Mutating a minibinder against a Poribacteria VOC domain protein

The target was a VOC domain-containing protein from a Poribacteria bacterium, and the sequence used may be just one domain of it.

Target sequence: MEASLWNIGIKVEDLDAEISFFEELGGKLLSRGSRIREDGDHPHALLEFGGTRLFLTPKPVFQDALDHLLMPGLTHAVFEVDDLDEAYQRLTALGTEVLLAPVEISTDFGSRRISFYRSPNGLVFEVMQILESKV

Starting binder, 93 residues: GKEKKYYYALSVKVGKSGKIMSIEFNVSSGMPVERVKKIMKTLVKNAKKVLKKKIKDEKEFKETLKEVRELLEKEEKEVIEKLEKVAEEAAKQ

The predicted pose of the binder on its target:
């Protein structure tokens, strides 16, 4: 399975402060927005820094797929693949728990299919397929 | 946990000035129509709270909220139509 790191998910306490901090370090704000769900607002920012992308949010959308509360800090890696259906089949054949089955979304930085998994050893990670990029 | 998990959100892009740049409704394929209708009422309520915090001008707030309501009504109809077409095609085999 060929995959590349697209971004790191990060739960922050103060989104504005963290954006400013990374911008002072030479990071570049690529996009900013919100995802509004039944439990309220999930604001976020996508930054370019350190050769990858950082997705910052004080309230991760996938929190309700977990059996524990995420603490501030790194939450998960996001791996890009060419074919998410193929990745899904291979991951499930290896005994991987599906936290969120593949679903198409549009974001402020483009459209994609996303999915979330827990490895047999407890690692939570995201695998996604880019459909259209706007950043 | 829930028996079956669906992704759904009202996705909002915000510009540097705080201006709303785009709004889109995302929902997992296969979500039941009654659930779509239920979440829509809640999403409108939550969008109003977010917009009230972000938009200070009363006129701009009302105009933006109207646009959001119209978008969500359109998106709801389109999602329901897709779900009904899938059901019709499955019945025909």
């Amino acid at each position: 399975m060929e995959a590349s790191l697209w971004n790191i998910g990060i739960k922050v306490e103060d989104l504005d402060a963290e954006i400013s901090f990374f911008e002072e370090l030479g990071g570049k704000l690529l996009s900013r927005g919100s995802r509004i769900r039944e439990d309220g607002d999930h604001p976020h920012a996508l930054l370019e820094f350190g050769g990858t992308r950082l997705f910052l949010t004080p309230k991760p959308v996938f929190q309700d797929a977990l059996d524990h509360l995420l603490m501030p800090g790194l939450t998960h890696a996001v791996f890009e693949v060419d074919d998410l259906d193929e990745a899904y089949q291979r991951l499930t054949a290896l005994g991987t728990e599906v936290l969120l089955a593949p679903v198409e979304i549009s974001t402020d930085f483009g459209s994609r299919r996303i999915s979330f998994y827990r490895s047999p050893n407890g690692l939570v990670f995201e695998v996604m397929q880019i459909l259209e990029s706007k950043v | 946990g829930k028996e079956k998990k669906y992704y759904y959100a009202l996705s909002v892009k915000v510009g540097k000035s705080g201006k709303i740049m785009s709004i889109e409704f995302n929902v997992s394929s296969g979500m039941p129509v009654e659930r779509v209708k239920k979440i829509m009422k809640t999403l409108v309520k939550n969008a109003k709270k977010v917009l009230k915090k972000k938009i200070k001008d009363e006129k701009e707030f009302k105009e933006t909220l109207k646009e959001v309501r119209e978008l969500l009504e359109k998106e709801e109809k389109e999602v329901i139509e897709k779900l009904e077409k899938v059901a019709e095609e499955a019945a025909k085999q």

The site lay mainly along two stretches of target strand. One ran from S31 to R37 and led into an acidic loop, E38 to D41. The other included the hydrophobic L100, V103 and I105, followed by S106 and a loop carrying T107 and D108. All structures and binding effects here were computed, so none should be taken as an experimental result.

In the starting model, the binder's first strand paired with the target backbone between R32 and R37. Its second strand touched target I105 and S106, and its first helix lay against I36, R37 and the acidic loop. Each variant was made from the best design so far, which I call the reference. Mutations are always in the binder.

1. Y7L changed a loop tyrosine, just ahead of the first strand, that rested on target V61, L100, V103 and I105. The prediction was that this would weaken binding. Leucine kept L100, V103 and I105 and reached I114, but lost V61. The broad aromatic ring probably covered this hydrophobic patch better.

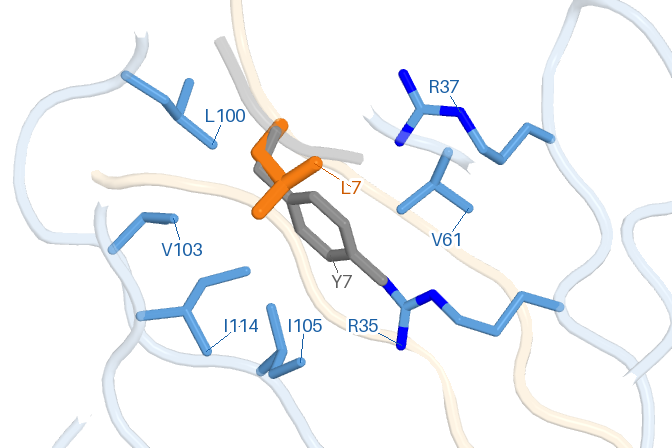
Y7L with the old side chain in gray, the new one in orange, and target residues including V61, L100, V103, I105 and I114 in blue. Here and below, any dashes link polar atoms that lie close in one sampled model; the text counts only contacts that most of the models share.

2. A9S added a hydroxyl to a first-strand alanine that touched target R35. The binder's modelled grip stayed about as it was. Serine still lay against R35, and binder Y7 gained a hydrogen bond to that arginine. There seemed to be room for the hydroxyl but no net benefit, so the starting design remained the reference.

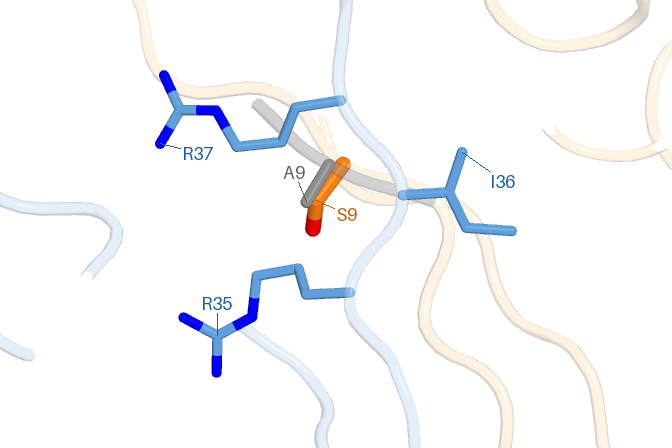
A9S beside target R35, I36 and R37.

3. S22V replaced a second-strand serine that had no consistent contact with the target. The variant's predicted affinity rose far above the reference. The binder shifted, and V22 made backbone hydrogen bonds with target S34 and I36 while packing against R35 and I105. Binder A9 now met I105 too. Valine favors strand conformations, so it may have helped by steadying the second strand as well as by adding nonpolar surface. S22V was carried forward.

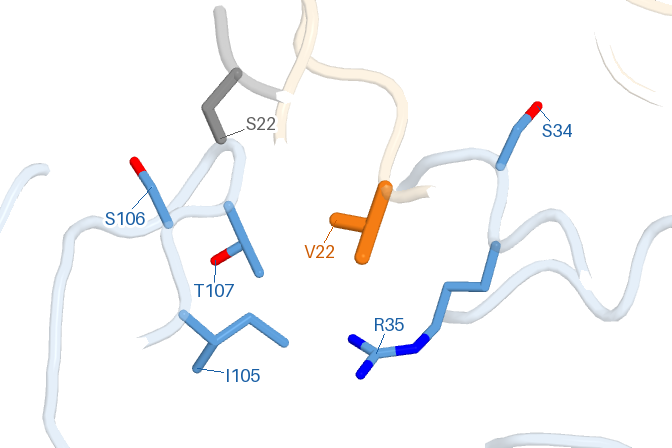
S22V with target S34, R35, I105, S106 and T107, the old binder overlaid on the new pose.

4. A9Y put a large ring in place of the alanine that now touched target I105. Against the reference, it was predicted to lose heavily on binding. Tyrosine reached R35 and I105 and hydrogen-bonded to the S106 backbone, but the binder moved and its S11 lost hold of S106. The ring probably made room for itself at the expense of neighboring contacts.

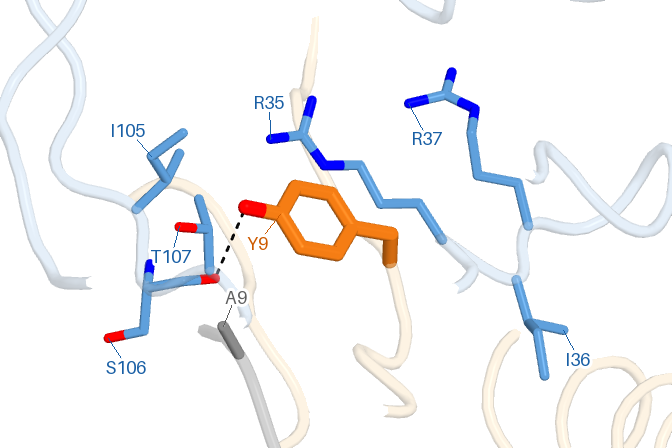
A9Y near target R35, I105 and S106, the old binder overlaid on the new pose.

5. L43E introduced a charge in the first helix, where leucine sat against target I36 and R37. Predicted binding was severely impaired. The binder could not be placed reliably, leaving no new contacts to interpret. A likely cause was the cost of stripping water from a carboxylate beside I36, which the nearby arginine apparently could not repay.

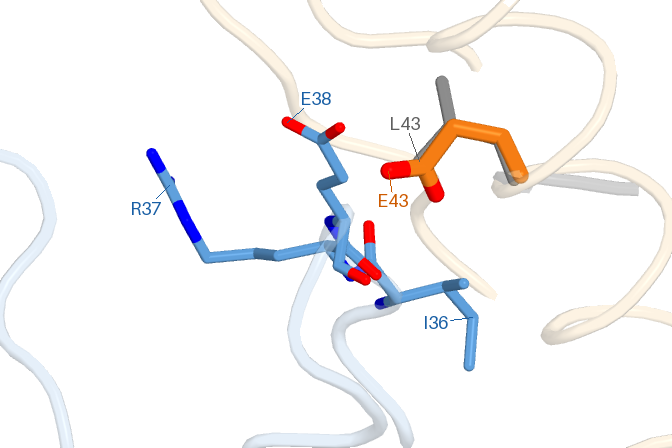
L43E laid onto the earlier pose, with target I36, R37 and E38.

6. A9S was tried again, now with V22 present and the alanine against target I105. On this prediction, it would make binding weaker. Serine made no lasting target contact, the pose shifted, and binder V22 came off I105. A hydroxyl tolerated beside R35 may have been less welcome beside an isoleucine, which shows why a neutral result need not transfer between backgrounds.

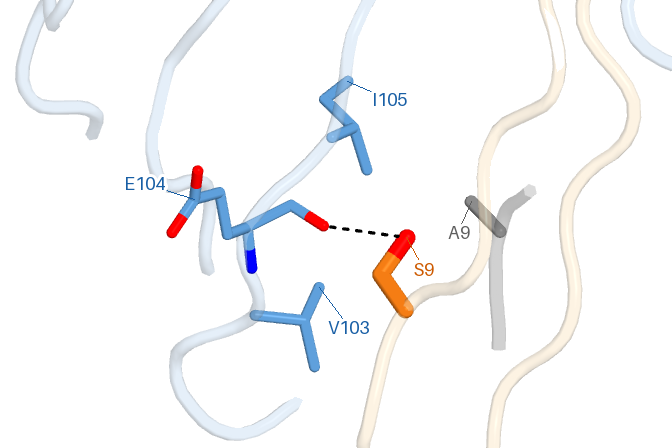
A9S beside target V103, E104 and I105.

7. N46I replaced a first-helix asparagine that hydrogen-bonded to the backbone of target R37 and E38. The binder's computed grip loosened greatly, and no trustworthy arrangement of the complex emerged. An isoleucine side chain cannot make hydrogen bonds, so the amide had probably been anchoring the helix at the start of the acidic loop.

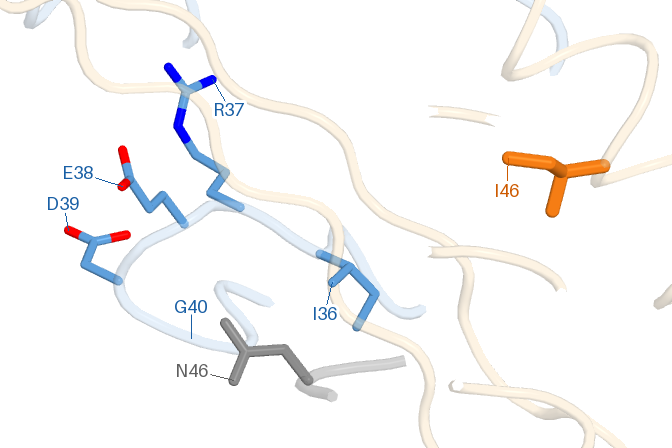
N46I laid onto the earlier pose, with target I36 through G40.

8. I23Y enlarged a second-strand isoleucine that leaned on target I36. Expected affinity sank far below the reference. Tyrosine still touched I36, but binder Y7 lost target V61, binder I20 lost its backbone hydrogen bond to D108, and binder E24 stopped packing against R37. The extra bulk may have disturbed the fit across the site.

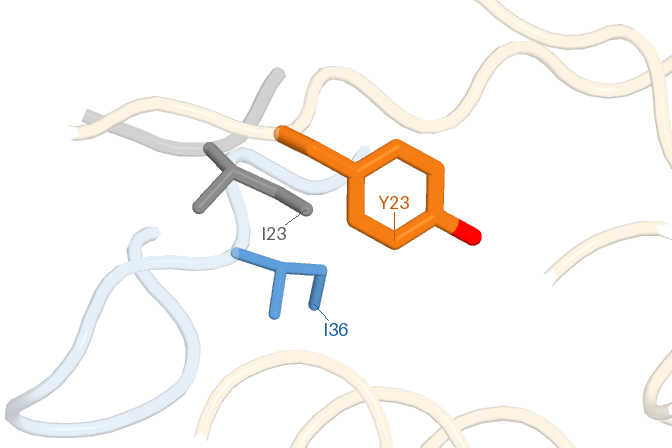
I23Y beside target I36.

9. L43M exchanged the helix leucine on target I36 and R37 for an unbranched hydrophobic residue. It lost to the reference on predicted binding. Methionine touched R37 and E38 but no longer I36. Together with the larger penalty for glutamate, this suggested that the position needed nonpolar character first and leucine's shape as well.

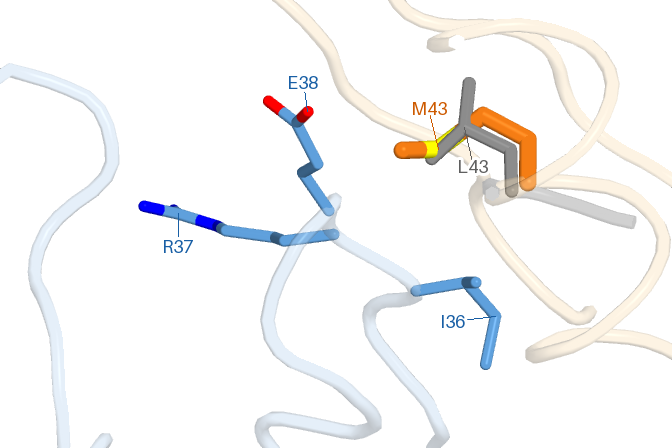
L43M with target I36, R37 and E38.

10. Y7Q put a polar amide in place of the ring that, in this reference, covered target V61, L100 and V103. Modelled binding was impaired. Glutamine kept only V103 of that group and added a hydrogen bond to the E104 backbone, while binder S11 let go of target S106. The new bond apparently did not make up for the lost contacts.

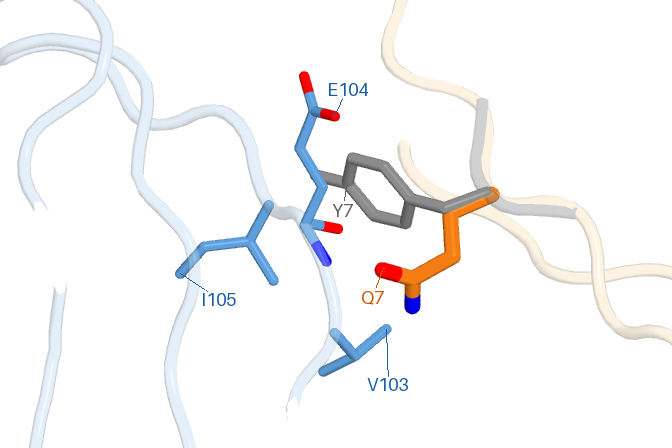
Y7Q with target V103, E104 and I105, the old binder overlaid on the new pose.

11. I23V trimmed a carbon from the second-strand isoleucine on target I36. By the calculation, this would make binding much weaker. The binder shifted, valine only grazed target T107 and D108, and binder A9 left target I105. With both a larger and a smaller residue faring badly, the position seemed to need a close match in size.

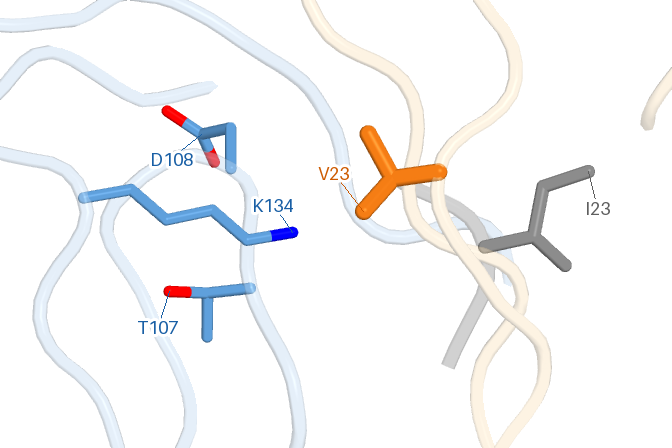
I23V with target T107, D108 and K134, the old binder overlaid on the new pose.

12. Y7V shortened the loop residue lying across target V61, L100 and V103. The predicted grip loosened sharply. Valine reached only V103, and binder E24 lost its packing against target R37. Hydrophobicity alone did not seem to be enough: the longer glutamine had cost less on the same reference, so reach probably mattered too.

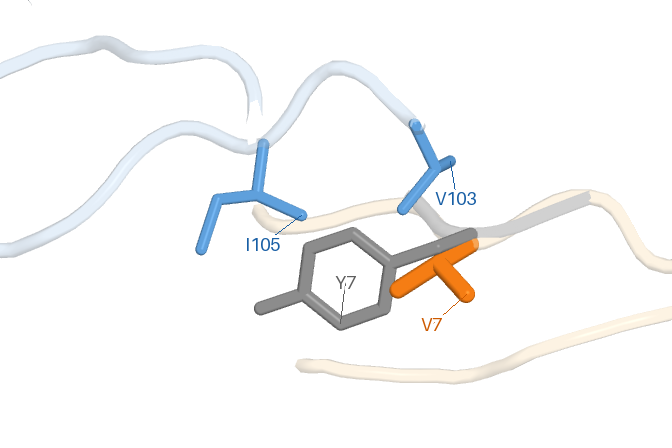
Y7V with target V103 and I105, the old binder overlaid on the new pose.

13. E24D shortened a second-strand glutamate that formed salt bridges with target R35 and R37 and paired with the backbone of I36. Computed affinity rose above the reference. The binder shifted, and aspartate packed against target S106 and hydrogen-bonded to it. Binder Y7 regained target I105, and binder Y8 hydrogen-bonded to R37 and E38, much as in the starting design. The shorter acid may have favored an overall fit worth more than the salt bridges. E24D joined S22V in the reference.

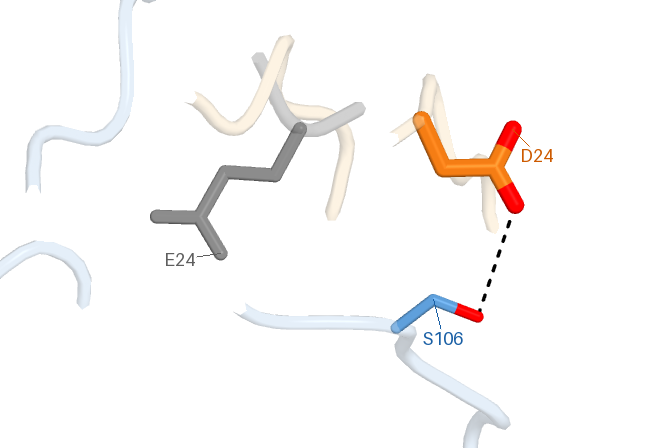
E24D beside target S106, the old binder overlaid on the new pose.

14. I39H changed a first-helix isoleucine that only brushed target E38. Against the new reference, it lost by a wide margin on modelled binding. Histidine packed against E38 and hydrogen-bonded to it, but the pose moved and binder Y8 lost its bonds to R37 and E38. Histidine may have competed with Y8, or the isoleucine may have supported the binder's own fold.

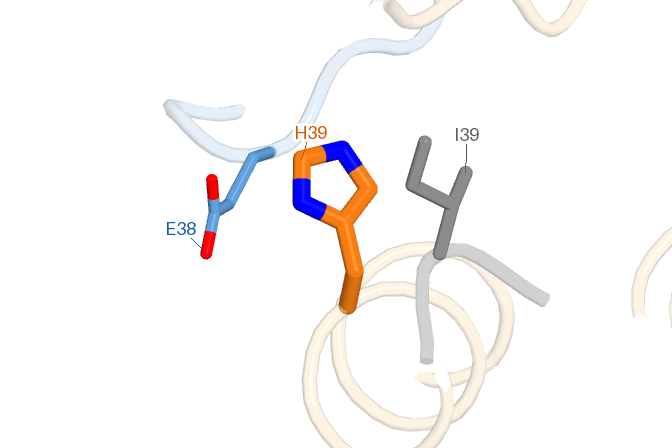
I39H beside target E38.

15. K13D reversed the charge of a first-strand lysine lying against target D108. Binding was predicted to be badly impaired. Aspartate found no stable partner, the binder shifted, and its Y8 lost its hydrogen bonds to target R37 and E38. Repulsion from D108 was plausible, though losing lysine's length or positive charge could have been enough.

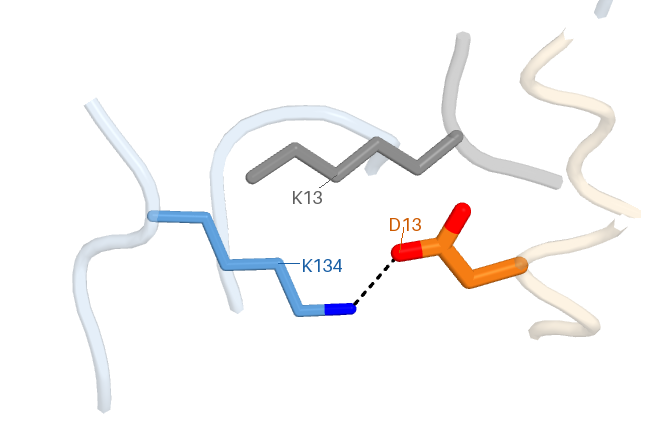
K13D with target K134, the old binder overlaid on the new pose.

16. A9K placed a long, positive side chain where alanine once again touched target R35. In the model, this made binding far weaker. The binder adopted a different pose, with lysine only skimming target E104 and S106. Repulsion from R35 may have contributed, but the earlier tyrosine result pointed to size as a shared problem.

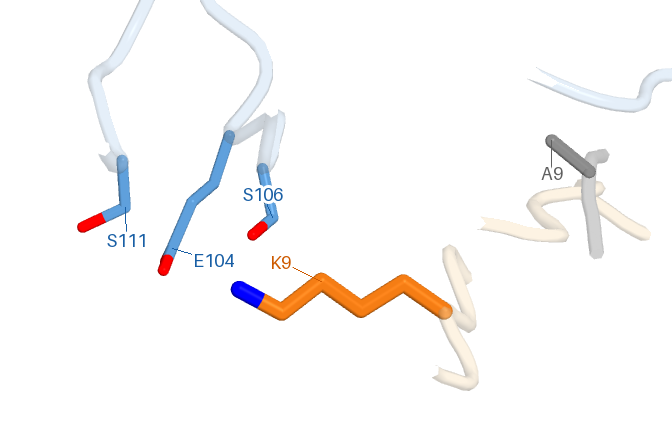
A9K with target E104, S106 and S111, the old binder overlaid on the new pose.

17. N26F replaced a second-strand asparagine that touched target I105 and hydrogen-bonded to the S106 backbone. The expected grip was roughly unchanged. In a shifted pose, phenylalanine settled against target D64, A65 and L100, while binder Y8 lost its bonds to R37 and E38. New packing seemed to offset the lost polar contacts, and the reference kept N26.

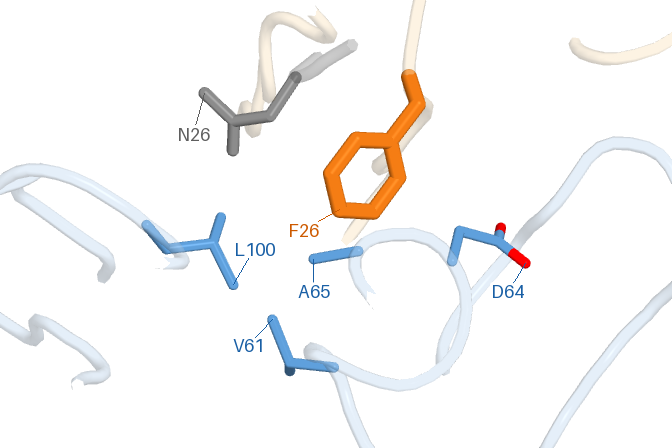
N26F with target V61, D64, A65 and L100, the old binder overlaid on the new pose.

18. V50N put a polar residue in place of a first-helix valine that rested on target I36 and D41. Predicted affinity fell far below the reference. Asparagine kept both neighbors and even added a hydrogen bond to D41, so the contacts alone did not explain the drop. Burying an amide beside I36 may have been costly.

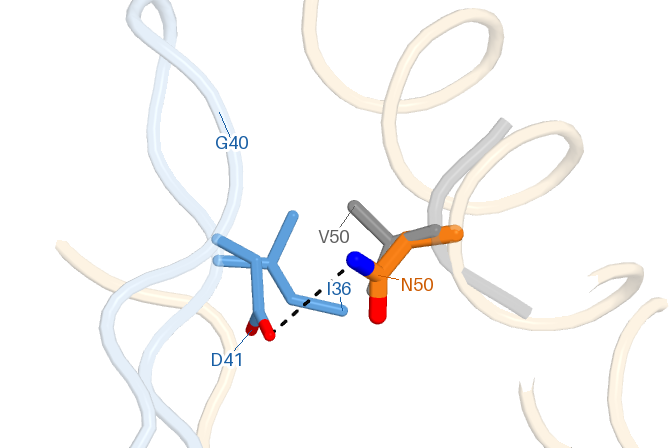
V50N with target I36, G40 and D41.

19. K13N swapped the lysine against target D108 for a shorter, neutral residue. It lost heavily to the reference on computed binding. Asparagine still touched D108, but binder V14 came away from target G33 and binder I23 from D108. Since a neutral residue also fared badly, repulsion could not be the whole story at this position. Lysine's charge, its reach or both probably mattered.

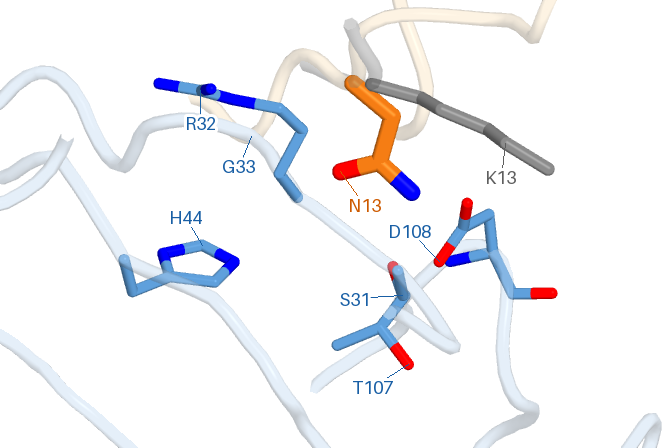
K13N with target residues including R32, G33, T107 and D108.

The best design overall carried S22V and E24D. It was predicted to bind far better than the start, and its interface was modelled with confidence.

Final sequence: GKEKKYYYALSVKVGKSGKIMVIDFNVSSGMPVERVKKIMKTLVKNAKKVLKKKIKDEKEFKETLKEVRELLEKEEKEVIEKLEKVAEEAAKQ

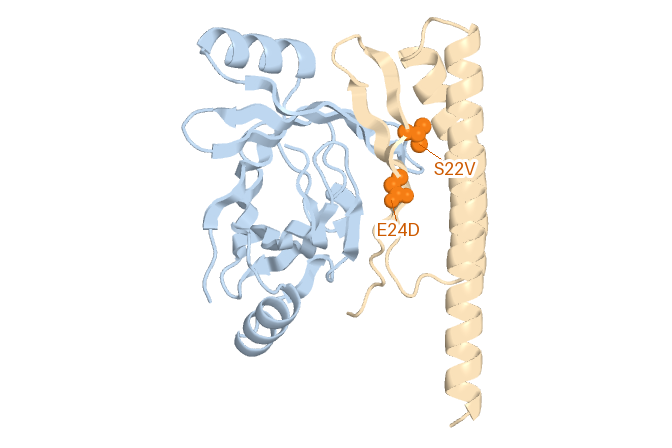
The final complex, with the target in pale blue, the binder in pale orange and the side chains changed by S22V and E24D as orange spheres.

For this target, the predictions favored a binder whose first strand followed target R32 to R37, held by backbone hydrogen bonds from Y8, L10, V12 and V14. Around that pairing they favored a broad aromatic at binder position 7 for the target's V61, L100, V103 and I105 patch, a small residue at 9, and lysine at 13 beside target D108. On the binder's helix they preferred the nonpolar L43 and V50 over target I36, the amide of N46 on the R37 and E38 backbone, and isoleucine over histidine at 39.

On the binder's second strand, the preference was for valine at 22, isoleucine at 23 against target S106 to D108, and aspartate at 24 bonded to S106. V22 was not among the final interface contacts, so any lasting benefit may have been indirect. Position 26 accepted either asparagine or phenylalanine.

The predictions argued against bulk at binder position 9, smaller side chains at 7, resizing 23, removing the lysine at 13 or the amide at 46, and polar groups at 43 or 50. They also gave little reason to chase an extra hydrogen bond for its own sake, since several variants gained one and still lost predicted affinity.